Client: A tryptophan stands out on one strand of this site. What protein is it in, and what is the binder?

Consultant: The target is a bacterial AMIN domain-containing protein, and the binder is a 78-residue minibinder. Every structure and every effect on binding here is a computational prediction, not a measurement.

Client: These are the sequences.

Target: MMARFLGAALLCTLTLTGAQSAVAQSMEDEVKDMSWIGFQQFKEVSRVLVRTTEPVKYKVDTSKPNLVTLILENVNVPLKNNTRQLDTRFFDSPVRYIQPKVIEGPSPSVRIDIYLRRQVPFKEVQNDNVLSLDFQRQ

Starting binder: MIEVPEEVIEEIKEMAEMFYGIKKEDLVEVYKAPGIYKMKANGYLFIAIYDPEKNSWIILSKSEDSDEILGATTYDLN

The two are predicted to dock like this:
């Protein structure tokens, strides 16, 4: 009778509702979306601004001269336009242009190449769903 | 001669919200002609210009009181 107790089946169902735990864990590990990218010019900084559906893990690679690469892990780009080049040559800015690209795979990532006319200090900040890279203009 | 696509108008609205916190319904169209489109709100002007060489629209933001360009995005048609 204990083996047929619905409480035990419910507990196994709750632990085997690893679909619910997998859904909750899947929401944390779920591929997130980059929903917008833009460029802002301020008096002292040039900002590359990225919006995602949730906060994301990211890396910044500065190993190549005059190139800052932002990599968004476990992120896709559902709107094709957000993978187009942003031409910033109109601005008096160290940023020349910005090129997003989706890196396909079982865990996709977004590579955002920020091409500079010269190497400058920058700062990255993520507040909620918005990730910014602020490049010093001087 | 190309008229502004609805996708470009939506991109202006996204830009206005993201950069300046402007509500999308507060944007008012102030100019529309082939290859150029403008909206304004809250002292900001948004200008979309068609580039036929790239088949894309360049979208710029500025203060109404200044010639300084404050932001940019792009909408590519292909």

How do they meet?

Consultant: The binder's first helix lies over that tryptophan, target W36. Its last strand pairs with the target's backbone at F39 and Q41, then runs past target N81 and R84. Each variant edits the binder and is compared with the reference, the best design so far.

Client: Does D76L make binding stronger or weaker?

Consultant: Weaker, by prediction. On the last strand, D76 forms a salt bridge with target R84. Leucine still rests against that arginine and keeps the backbone hydrogen bond to target N81, but the lost charge pairing probably costs it. The start remains the reference.

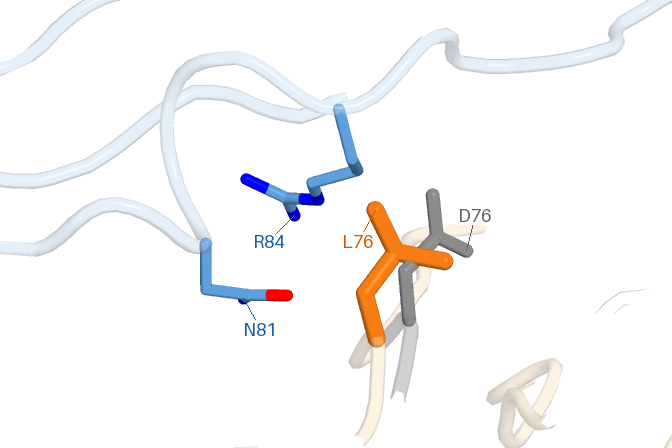
D76L beside target N81 and R84, with the old side chain gray, the new one orange and target residues blue. These views use one predicted model apiece and draw its polar contacts as dashes; only those that persist from model to model count as bonds in the text.

Client: Suppose T74N is present. Is this a poorer binder?

Consultant: No, it is expected to be about as good. On the same strand, asparagine keeps the backbone hydrogen bond to target N81 and adds a bond to the backbone of target Q85. That brings no clear gain, so T74 stays.

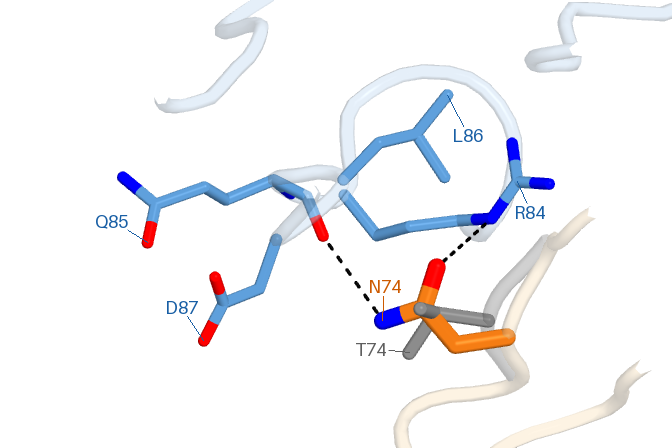
T74N with target R84, Q85, L86 and D87.

Client: How does E11Q/I69V compare with the reference?

Consultant: It is predicted to underperform. In the first helix, glutamine keeps the hydrogen bond to target W36 but loses glutamate's charge and its packing against the ring. In the loop before the last strand, valine touches target F91 as isoleucine does. The helix edit looks the likelier cause, though this pair cannot separate them. Neither is kept.

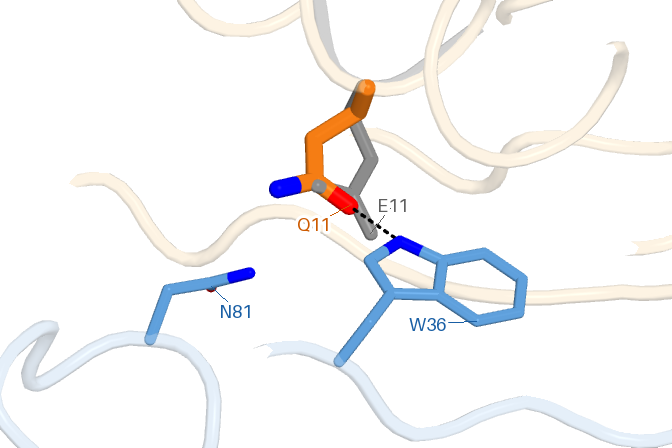
E11Q with target W36 and N81.

Client: Does F19L impair binding?

Consultant: No, it improves predicted binding. F19, in the first helix, lies across target W36, G38, F39, Q40 and L49. Leucine keeps W36, Q40 and L49, and gains a backbone hydrogen bond to Q40. Nearby, binder E17 pairs with target R51 and binder M18 reaches target V130, although binder E11 and T73 each lose a contact. The smaller side chain may let the helix settle better. This becomes the reference.

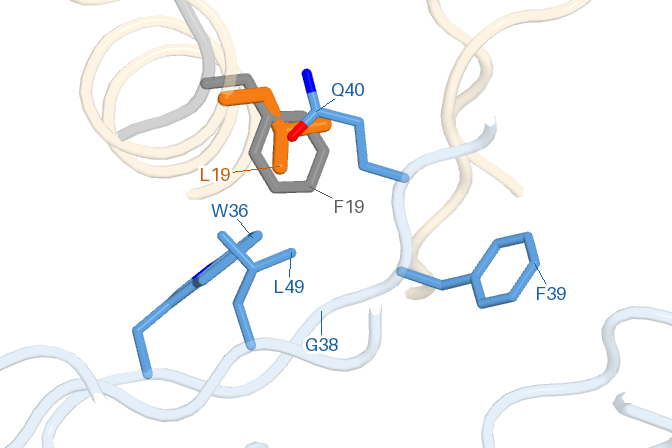
F19L with target W36, G38, F39, Q40 and L49.

Client: Is L19I affinity-enhancing, affinity-reducing or neutral?

Consultant: Strongly affinity-reducing in the prediction. Isoleucine still meets target W36 and Q40, but loses L49 and the backbone bond to Q40, while binder E14 stops packing against W36. Isoleucine branches closer to the backbone than leucine or phenylalanine, which plausibly makes it an awkward fit here. L19 stays.

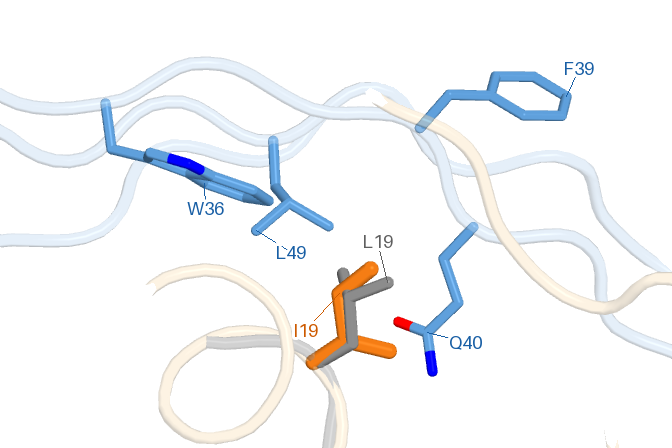
L19I with target W36, F39, Q40 and L49.

Client: Is binding stronger or weaker with E11G/K54R?

Consultant: Much weaker, as modelled. In the current reference, E11 both hydrogen-bonds to target W36 and forms a salt bridge with target R84. Glycine does neither, and tends to loosen helices. At loop position 54, lysine sits near target R89 and arginine near R84, so like charges are close either way. The blame cannot be divided, and both edits are dropped.

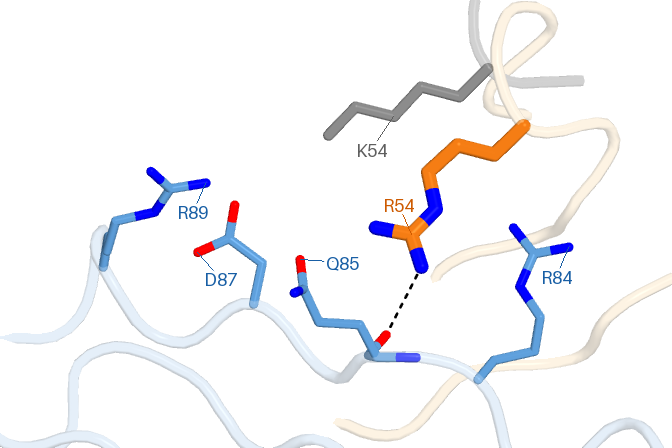
K54R with target R84, Q85, D87 and R89.

Client: Would I58P make it a poorer binder?

Consultant: No, a better one by prediction. Neither isoleucine nor proline at this position in the fourth strand makes steady contact with the target, so the contacts do not explain it. Proline often disrupts strands, which makes this a poor basis for a general rule. I58P joins F19L in the reference.

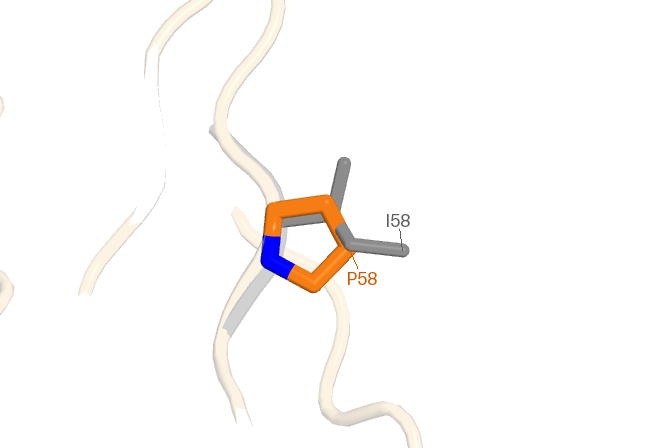
I58P, with no target residue near enough to draw.

Client: How does E14V measure up?

Consultant: It probably matches the reference in predicted binding. Valine keeps this helix position against target W36 but gives up the salt bridge to target R51. That bridge seems dispensable, though with no gain, E14 stays.

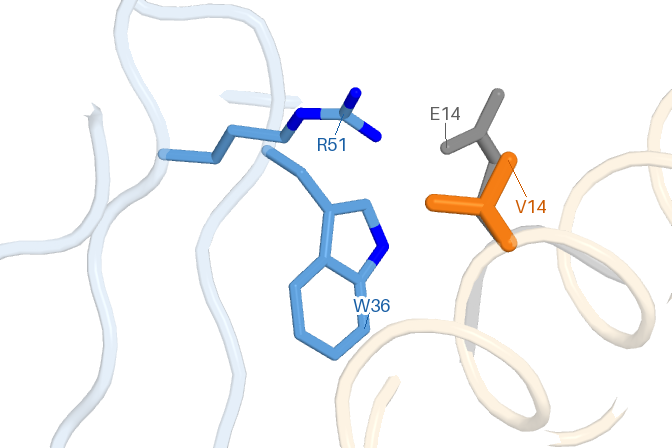
E14V with target W36 and R51.

Client: Is binding impaired by E11L?

Consultant: Yes, predicted binding is severely impaired. Leucine only grazes target W36 and N81, and can form neither the hydrogen bond to W36 nor the salt bridge to R84. As a lone edit, it suggests that this spot needs polar partners even though it adjoins an aromatic ring. E11 stays.

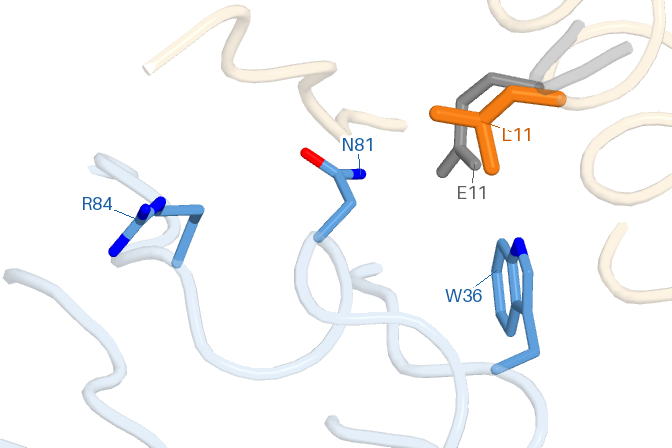
E11L with target W36, N81 and R84.

Client: How would you categorise E11D?

Consultant: Affinity-reducing, as computed. Aspartate keeps the negative charge and the hydrogen bond to target W36, but loses the bridge to R84. Being one carbon shorter, it apparently cannot reach both. A new contact between binder I69 and target F90 does not compensate, and the reference stands.

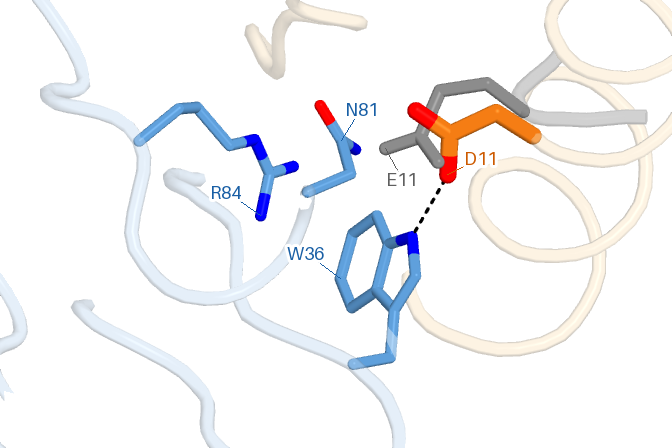
E11D with target W36, N81 and R84.

Client: Stronger or weaker for Y20F/L60F?

Consultant: Neither; predicted binding is about equal. At helix position 20, either ring merely brushes target Q40. In the fourth strand, L60 rests on target F90, whereas phenylalanine finds no steady contact. That packing seems to matter little, and neither edit is kept.

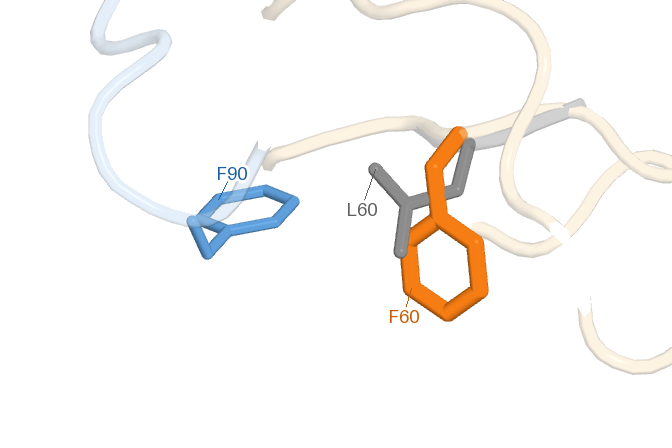
L60F with target F90.

Client: Suppose we have E14R/I69V. Does the binder become poorer?

Consultant: No, it is modelled as about as good. Arginine still lies against target W36 but cannot pair with R51, and valine keeps the contact with target F91. Binder M18 loses target V130 and binder L19 loses target L49, without evident cost. Position 14 appears to tolerate even charge reversal, but the reference is unchanged.

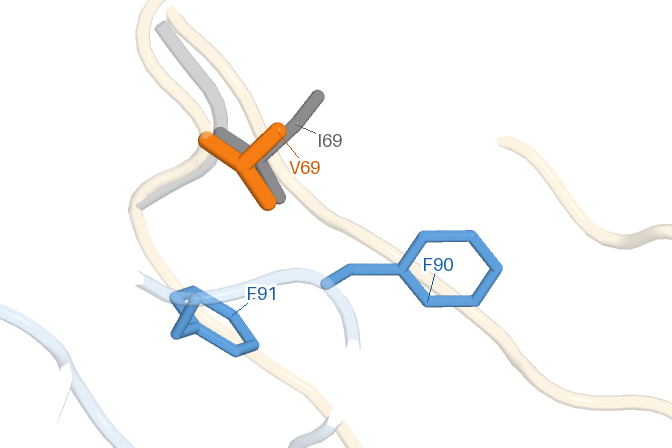
I69V with target F90 and F91.

Client: Where does E17D stand against the reference?

Consultant: Probably level with it in predicted binding. The shorter acid in the helix hardly reaches target R51, so its salt bridge goes. As at position 14, losing one bridge to R51 seems affordable, perhaps because the other remains. E17 stays.

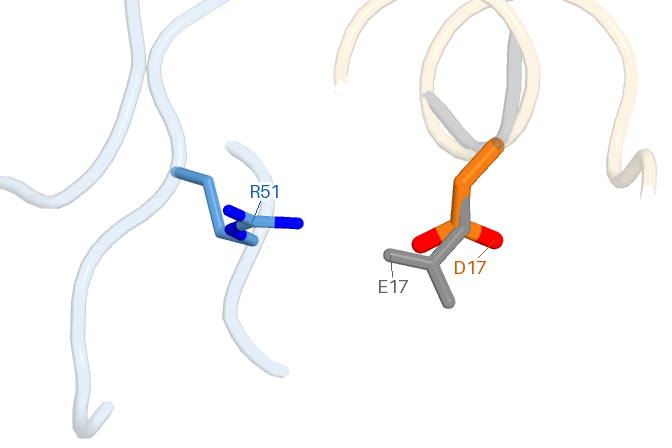
E17D with target R51.

Client: Does L70M harm binding?

Consultant: No, binding is expected to stay intact. Position 70 in the last strand pairs with target Q41 through the backbone, which methionine does just as well. Binder T73 loses its contact with target W36 at no clear cost. L70 is retained.

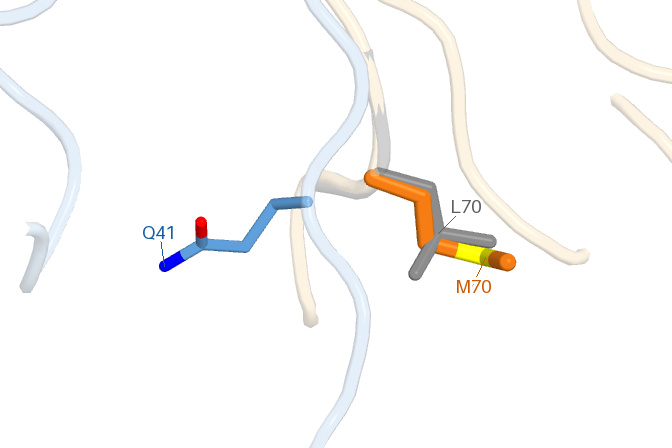
L70M with target Q41.

Client: Which category fits L60Y?

Consultant: Affinity-neutral, by prediction. Tyrosine trades leucine's packing on target F90 for glancing contact with F90 and F91. Neither aromatic tried here nestles against those rings, and L60 stays.

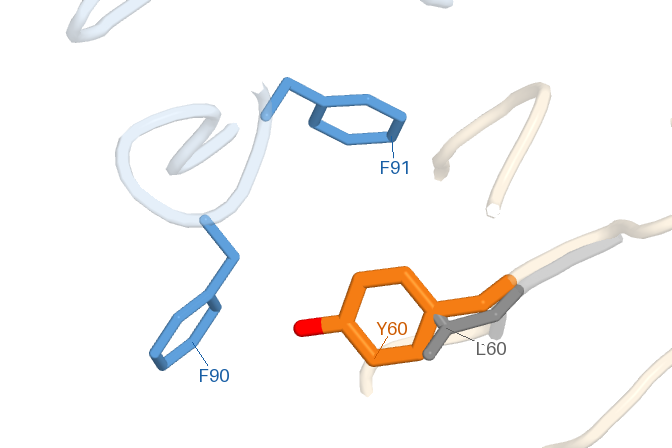
L60Y with target F90 and F91.

Client: Does E11M/D76G bind more strongly or more weakly?

Consultant: More weakly, in the prediction. Methionine lies against target W36 but forfeits the hydrogen bond and the R84 salt bridge. Glycine keeps the backbone bond to target N81, the only steady contact D76 makes in this reference. The result fits the other edits at position 11, though a more flexible strand could contribute. Both are dropped.

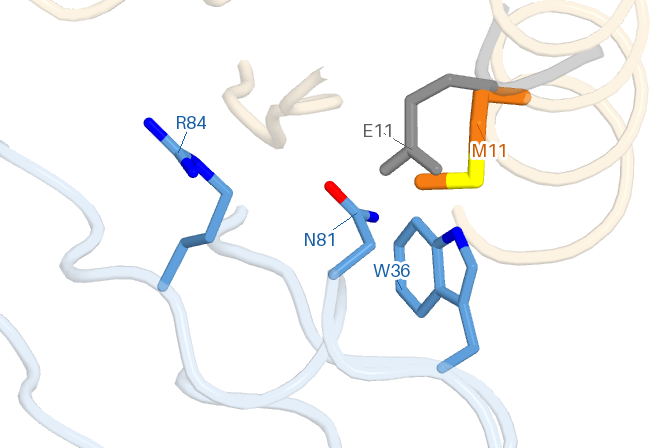
E11M with target W36, N81 and R84.

Client: With I69P/T74A, would this be a poorer binder?

Consultant: No, it is predicted to be better. Proline keeps the loop against target F91. Alanine gives up threonine's packing on target R84 but retains the backbone bonds to N81 and R84. Binder L60 now meets target F91, and binder A72 packs against target F39, while the E17 bridge to R51 and the T73 contact with W36 disappear. A stiffer loop and a smaller side chain may seat the strand better, but neither edit can be credited alone. Both enter the reference.

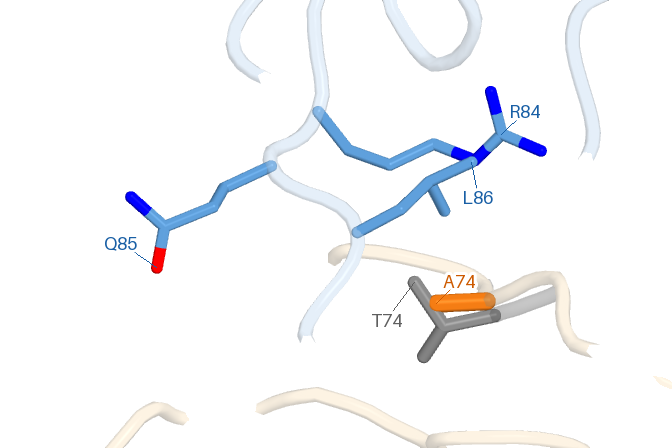
T74A with target R84, Q85 and L86.

Client: Which design is best overall?

Consultant: That last variant, carrying F19L/I58P/I69P/T74A. It is predicted to bind far better than the start, with a confidently modelled interface.

Final binder: MIEVPEEVIEEIKEMAEMLYGIKKEDLVEVYKAPGIYKMKANGYLFIAIYDPEKNSWPILSKSEDSDEPLGATAYDLN

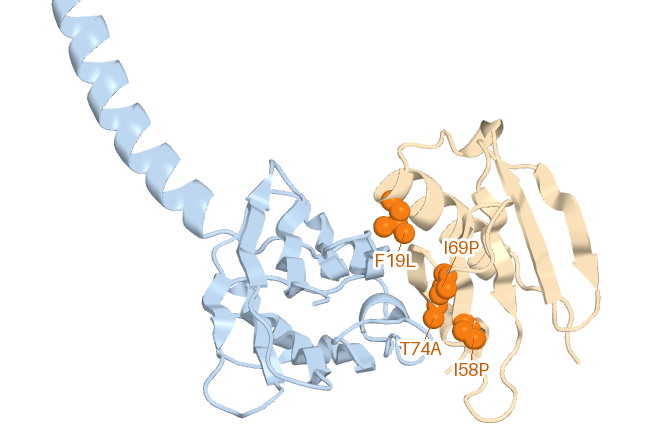
The final complex, with the target pale blue, the binder pale orange and side chains that differ from the start as orange spheres.

Client: So what does this target want from a binder?

Consultant: The predictions favor a helix covering target W36, with methionines at binder positions 15 and 18 against the ring. They favor glutamate at 11, with the length and charge to link W36 and R84, and leucine at 19, against W36, Q40 and L49. Positions 14 and 17 are more forgiving.

They also favor a strand whose backbone bonds to target Q41, F39, N81 and R84 through binder positions 70, 72, 74 and 76. Aspartate suits 76, near R84. Proline at 69, against target F91, and alanine at 74 are supported as a pair, while proline at 58 helps for reasons the contacts do not reveal.

Aromatics at 60 offer no predicted gain. The edits to avoid are leucine at 76, isoleucine at 19, and shortening or removing the acidic side chain at 11.